The target, an ArsC family protein from Alphaproteobacteria: MSMAATMKNNLTIYALKTCDSSKKAISSLRVAGHEVLVVDVRADGVSDDLLASWLALHGADVMINRKSTTWRNFDEATKAESPLALLRAHPTLMKRPVIVDGDHVHVGWGKDVQTAFSI

The starting binder, a nanobody (VHH): EVQLVESGGGLVQPGGSLTLSCAASGSISSIGLLAWYRQAPGKKRELVAGIFGNGSTDYMDSVKGRFTISRDNAKNSVYLQMNSLRAEDTAVYYCAALRTSSSRLNYYWGQGTLVTVSS

The two are predicted to dock like this:
Amino acid sequence: MSMAATMKNNLTIYALKTCDSSKKAISSLRVAGHEVLVVDVRADGVSDDLLASWLALHGADVMINRKSTTWRNFDEATKAESPLALLRAHPTLMKRPVIVDGDHVHVGWGKDVQTAFSI
Amino acid sequence: EVQLVESGGGLVQPGGSLTLSCAASGSISSIGLLAWYRQAPGKKRELVAGIFGNGSTDYMDSVKGRFTISRDNAKNSVYLQMNSLRAEDTAVYYCAALRTSSSRLNYYWGQGTLVTVSS
């Protein structure tokens, strides 16, 4: 039985410092009592292992922000590179935040993610 | 539960070739990521090549053009063709499968096979 409303978790959040959705997620999760470690994806990077696992779990359509100006400025050859190569080379292309809770990985701060944390 | 057994490692001269094989105990057709990792003495385990559920592949930069990952779902097997081998490719190579469900990650690892490239 999940007691999610009363549980406090150690969370790792992968984000950019300037991202409003990530700031809201961090603040909300800390107010709810979670221990939150923040990793700045540009400054600290994300290992290929983690990027590959997130791509396998959620897929490129979820993980890559194809509405970003960065994506829209790519030529077709660049857009044809593998999703892992794209995220490795362009951290700002990654959908944010990525919230890691043990073996669970959530992407974004939409209603589904907020509900998972009883917020 | 997936069990993985690697084979094909050995001693080879620089410029040589090897094919690594990984036999899975069950169907690999629904696995989100099948991958080869390697670990050289004193170094962290690193992702060498991956093949995702949708068929896309990725390679670390130092092996691109030399290594090819493939799978045979009918034989529940994953392969790594290694050409133009260099001394720096010396490592224990591990097959890995990442089963994904409901935002959760489940890794399965083989025991490894040693590749030694010696001049």

The site spanned a target helix carrying D48 to L57, a patch from S82 to R88, and a loop and strand from D103 to H106. Binder residues L33, Y37, L47, F52, L98 and T100 lay against the helix, binder D58 met the patch, and the binder's CDR3 loop paired with the loop and strand through backbone hydrogen bonds. Numbering is sequential along each chain and follows no antibody scheme. Nothing here was measured; every structure and outcome is a prediction. Each step was built on and compared with the current lead, initially the starting binder.

Step 1 combined S102→N and L105→H in CDR3. Binder S102 had only grazed target H104, whereas L105 had rested on target S53, L57 and V105 and shared a backbone hydrogen bond with target D103. Think of this pair as a large downgrade to predicted binding. No reliable pose emerged. A polar ring probably suited the largely hydrophobic surroundings of position 105 poorly, although neither substitution was tested alone.

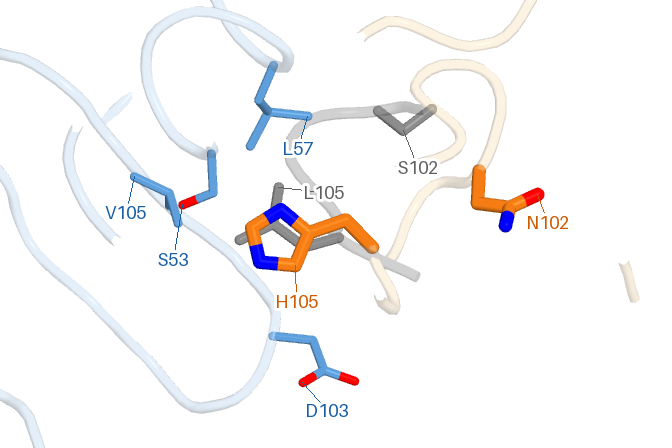
S102→N and L105→H near target S53, L57, D103 and V105, with old side chains gray, new ones orange and target residues blue. Here and below, any dashes link polar atoms that lie close in one sampled model; the text goes by what most predictions agree on, which may be fewer bonds.

Step 2 paired L98→K with Y107→F. Binder L98 had leaned on target S53, and Y107 had brushed target D49 and S53. Predicted affinity was severely compromised, and the binder could not be placed with confidence. Burying a charge against the helix was one plausible cause, but the loss of the tyrosine hydroxyl could not be excluded.

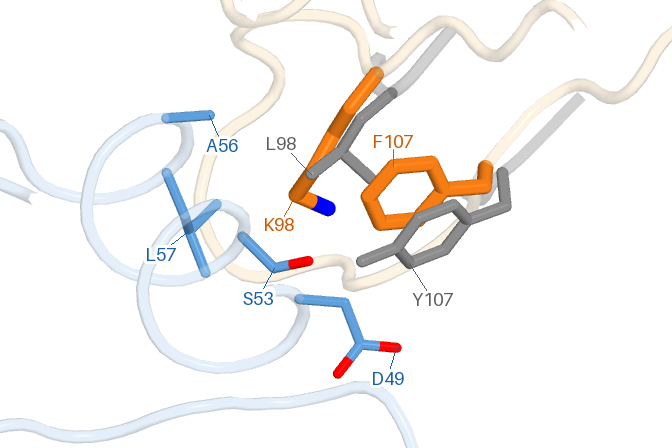
L98→K and Y107→F beside target D49, S53, A56 and L57.

Step 3 made T100→V, at a CDR3 residue that had touched target A56 and L57. When it was modeled, the complex was essentially unaffected, and the current lead stayed. Valine kept only the L57 contact. Since the two side chains have nearly the same shape, the result suggested that the hydroxyl contributed little.

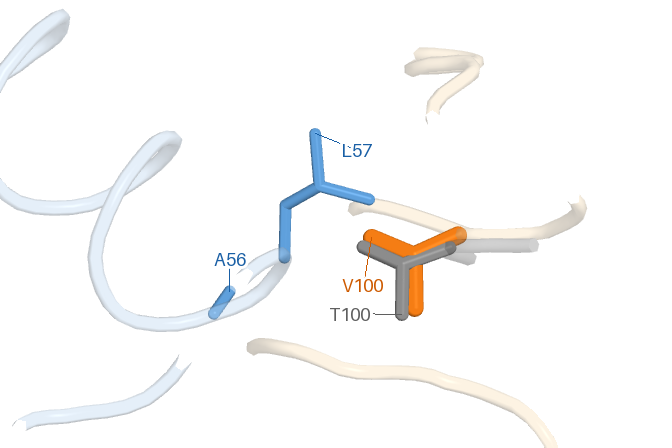
T100→V beside target A56 and L57.

Step 4 joined L105→H to Y107→S. Binder L105 had bridged the target's helix and strand, while Y107 had skimmed target D49 and S53. This form was predicted to grip the target far less tightly, and it had no trustworthy pose. Sharing histidine 105 with step 1 made that residue the natural suspect, without proving the case.

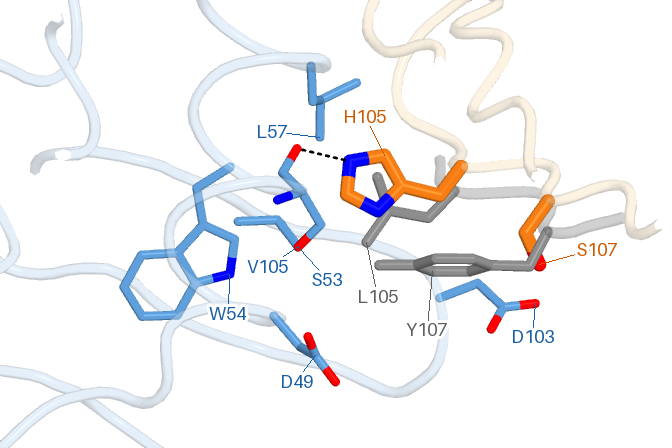
L105→H and Y107→S among target D49, S53, W54, L57, D103 and V105.

Step 5 introduced L98→H alone, replacing the leucine that had sat on target S53. The variant's computed affinity was far lower than the current lead's, with no dependable placement. Here the loss belonged to position 98, which apparently preferred an aliphatic side chain to a rigid polar ring, even facing a serine.

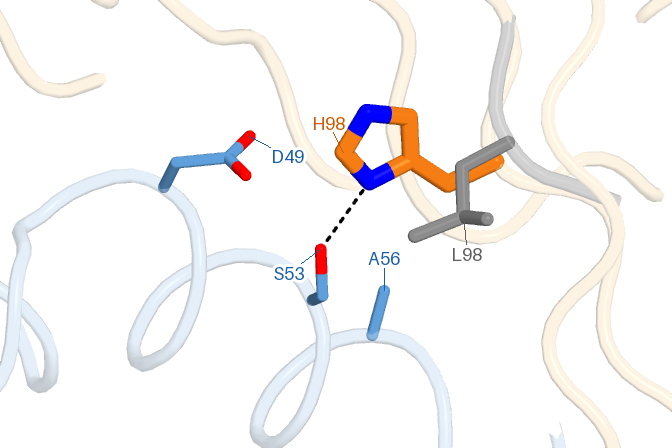
L98→H near target D49, S53 and A56.

Step 6 made F52→Y in CDR2, where the phenylalanine had covered target A52, L55 and A56. Think of this substitution as a large upgrade to predicted binding; the variant became the current lead. Tyrosine covered the same residues, while target R88 traded its salt bridge with binder D58 for one with binder D61. The added hydroxyl may have shifted how the binder sat, but the ring's own contacts did not explain the gain.

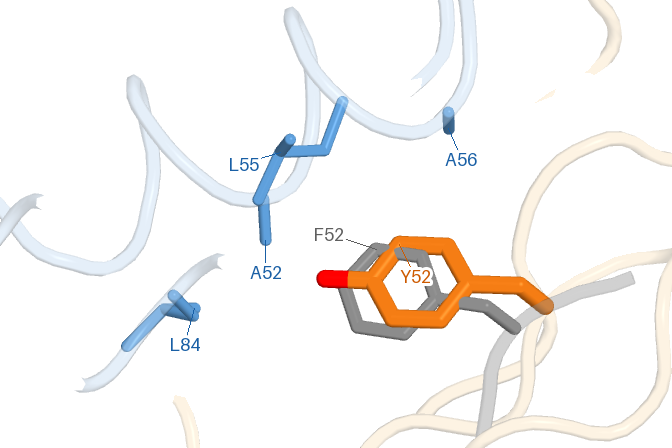
F52→Y with target A52, L55, A56 and L84.

Step 7 made D58→G, also in CDR2. The aspartate had hydrogen-bonded to target S82 and lain against target L84. Expected affinity was badly compromised, and no convincing pose was found. Glycine has no side chain to reach this patch and also loosens the backbone, and either effect could have been responsible.

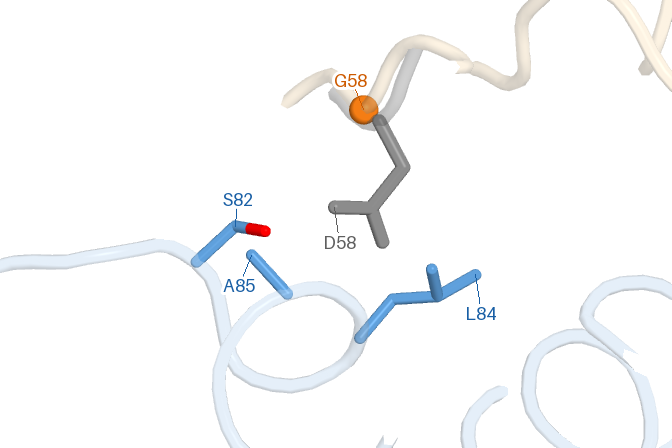
D58→G, laid onto the earlier design's pose, near target S82, L84 and A85.

Step 8 made L105→M, at the leucine lodged among target S53, L57 and V105. When it was modeled, the complex was stabilized, and M105 joined Y52 in the current lead. Methionine kept those contacts and the backbone bond to target D103. Binder N106 and Y107 gained hydrogen bonds to target D103 and D49 respectively, while binder T100 left target A56. A flexible, unbranched hydrophobic chain probably let the loop settle more comfortably.

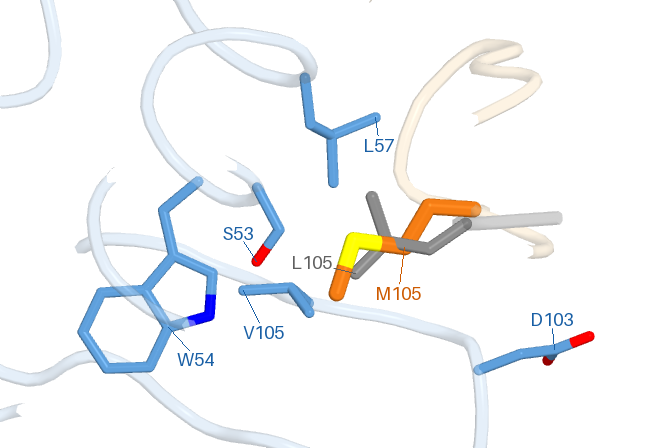
L105→M among target S53, W54, L57, D103 and V105.

Step 9 combined S103→N with M105→L. Binder S103 had bonded backbone to backbone with target V105, and M105 had contacted target S53, L57 and V105. This form was predicted to grip about as tightly, so it was not adopted. Asparagine kept the backbone bond and added packing and a hydrogen bond to target H106, while the hydrogen bonds gained in step 8 disappeared. The new contact may have offset the return to leucine.

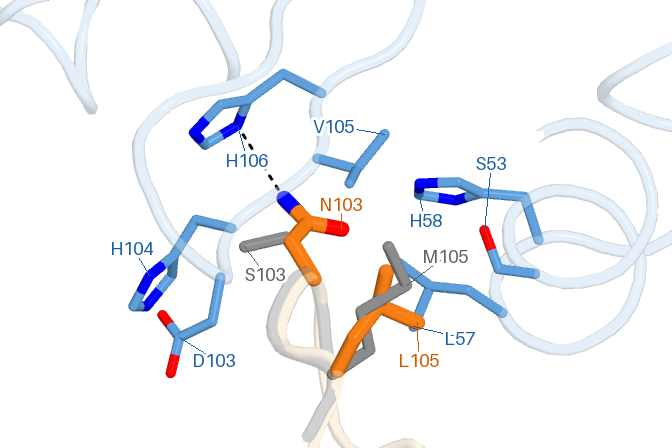
S103→N and M105→L near target S53, L57, D103, V105 and H106.

Step 10 made Y52→T, replacing the ring that had lain across target A52, L55 and A56. Compared with the current lead, the variant had far lower predicted affinity, and its position on the target was uncertain. Threonine was probably too short to cover this face of the helix.

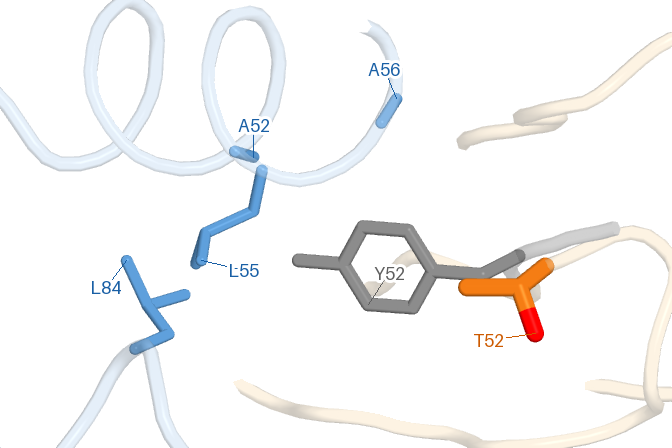
Y52→T, laid onto the earlier design's pose, with target A52, L55, A56 and L84.

Step 11 made G32→I in CDR1, where glycine had only just reached target A56. In the prediction this amounted to a large downgrade to binding, with no credible pose. A faint contact need not mean spare room: isoleucine may have crowded the helix, or disturbed a backbone shape that depended on glycine.

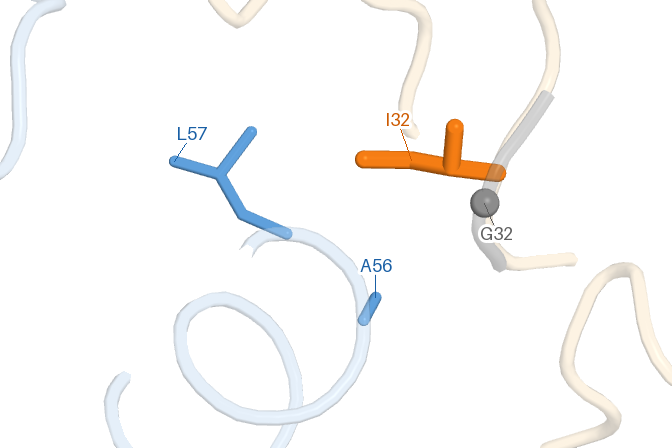
G32→I beside target A56 and L57.

Step 12 paired T100→V with Y107→N. Binder T100 had rested on target L57, and Y107 had hydrogen-bonded to target D49. Computed affinity was heavily compromised, and no reliable complex was obtained. Because valine had been tolerated in step 3, suspicion fell on asparagine 107, although that earlier test used a different lead.

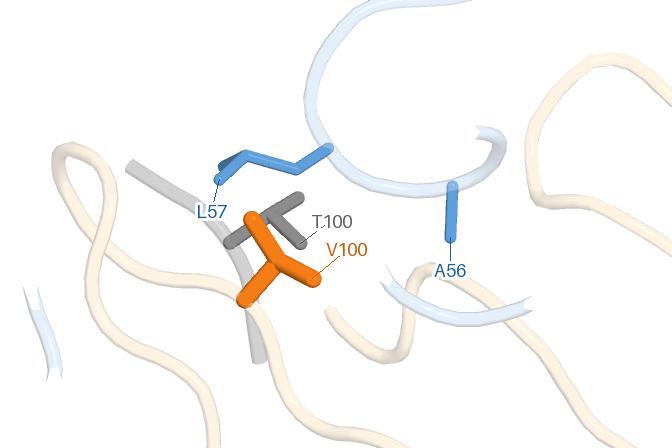
The T100→V substitution of this pair, with target A56 and L57.

Step 13 made Y52→M, again at the ring facing target A52, L55 and A56. When it was modeled, the complex was greatly destabilized, leaving no well-defined pose. Hydrophobicity alone seemed insufficient here, since a flexible chain lacks the broad, flat surface of an aromatic ring.

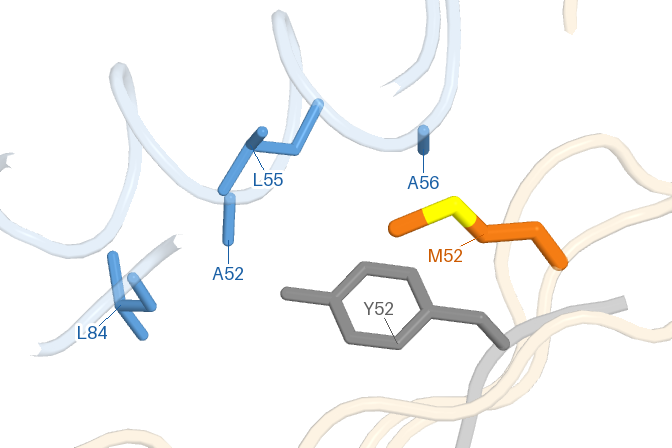
Y52→M near target A52, L55, A56 and L84.

Step 14 combined S102→G with N106→K. Binder S102 had grazed target L57, and N106 had hydrogen-bonded to target D103. This form was predicted to grip more tightly, and both substitutions entered the current lead. Glycine still only grazed L57 and lysine made no lasting contact, but binder S103 gained a hydrogen bond to target H104. Glycine may have eased the loop's turn, or lysine may have complemented the acidic target D103 from a distance; their contributions were not separated.

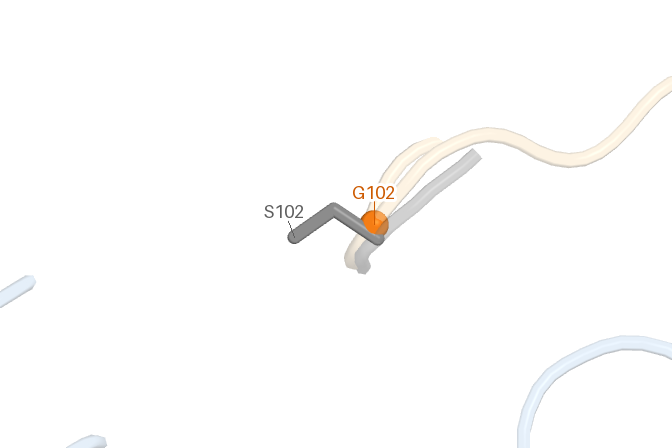
The S102→G substitution of this pair, with no target residue close enough to draw.

Step 15 joined R104→H to Y107→S. Binder R104 had lain against target D103 and H104, forming a salt bridge with the former, and Y107 had bonded to target D49 and touched target S53. Predicted affinity was about the same as that of the current lead, which was retained. Histidine kept the packing without the salt bridge, and serine had no stable contact. Those side-chain interactions were apparently dispensable here, so losing the D49 bond was unlikely to explain step 12 by itself.

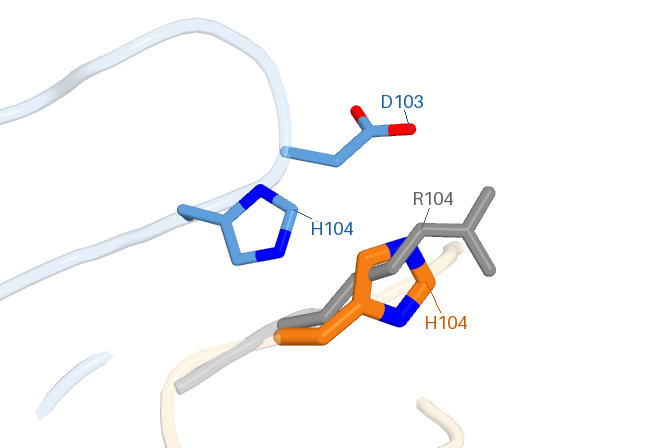
The R104→H substitution of this pair, beside target D103 and H104.

Step 16 made Y52→I, where tyrosine had still spanned target A52, L55 and A56. Think of it as a large downgrade to modeled binding. Isoleucine reached L55 and A56 but lost A52, and binder D58 regained its salt bridge with target R88. As with threonine and methionine, the likely problem was poorer coverage of the helix without a ring.

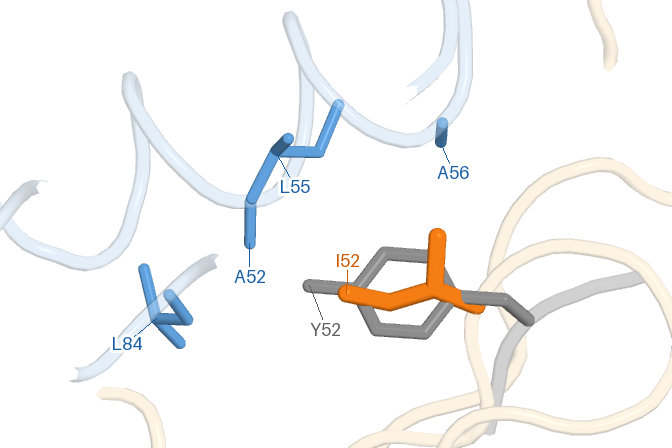
Y52→I with target A52, L55, A56 and L84.

Step 17 made R99→E, at a CDR3 arginine that had held no persistent contact with the target. Expected affinity was essentially unaltered, and the current lead stayed. Glutamate made no steady contact either, which probably explained why even a charge reversal was tolerated.

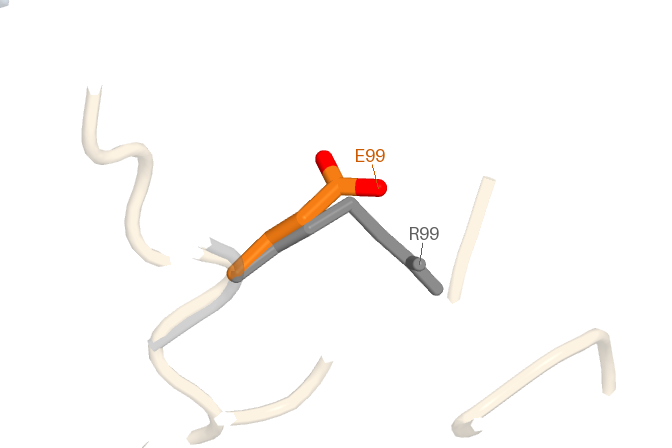
R99→E, with no target residue near enough to show.

Step 18 paired L98→N with R104→S. Binder L98 had pressed on target S53, while R104 had contacted target H104 and formed a salt bridge with target D103. When the pair was modeled, the complex was destabilized. Asparagine only brushed target S53 and A56, serine kept just the H104 contact, and binder M105 came away from target L57 and V105. Leucine 98 may have helped to seat the methionine, though the serine could have shared the blame.

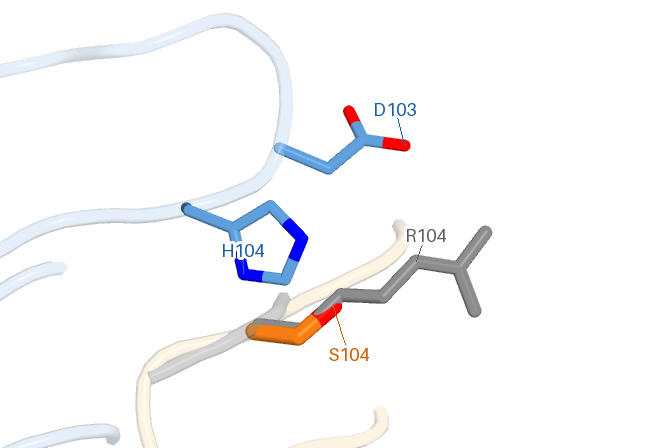
The R104→S substitution of this pair, beside target D103 and H104.

The best design overall came from step 14. It carried F52→Y, S102→G, L105→M and N106→K, and was predicted to bind far better than the start.

Its sequence: EVQLVESGGGLVQPGGSLTLSCAASGSISSIGLLAWYRQAPGKKRELVAGIYGNGSTDYMDSVKGRFTISRDNAKNSVYLQMNSLRAEDTAVYYCAALRTSGSRMKYYWGQGTLVTVSS

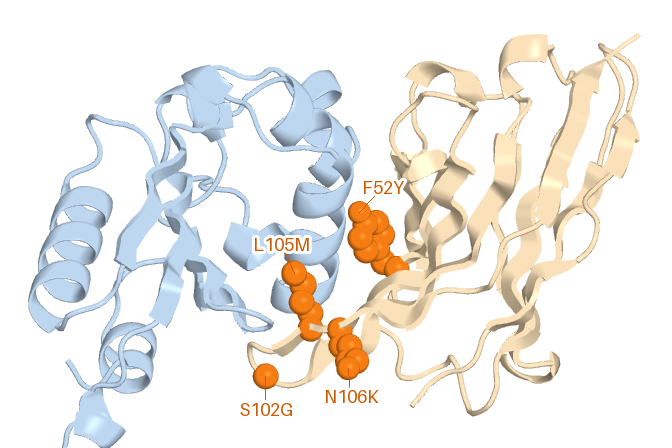
The whole final complex, with the target pale blue, the binder pale orange and the side chains that differ from the start as orange spheres.

For this target, the predictions favored an aromatic ring at binder position 52, tyrosine above phenylalanine, lying across target A52, L55 and A56. They favored nonpolar side chains in CDR3, with leucine at 98 and methionine ahead of leucine at 105, alongside backbone pairing with target D103 and V105. They also favored keeping aspartate at binder 58 and glycine at 32, and taking glycine 102 and lysine 106 together. Binder L33, Y37, L47 and D61 contributed contacts but were never varied.

There was room for glutamate at binder 99, valine at 100 in the starting design, and histidine 104 together with serine 107, although other pairs that altered 107 fared badly. What the predictions argued against was a nonaromatic residue at binder 52, bulk at 32, removal of the side chain at 58, and polar or charged residues at 98 and probably at 105.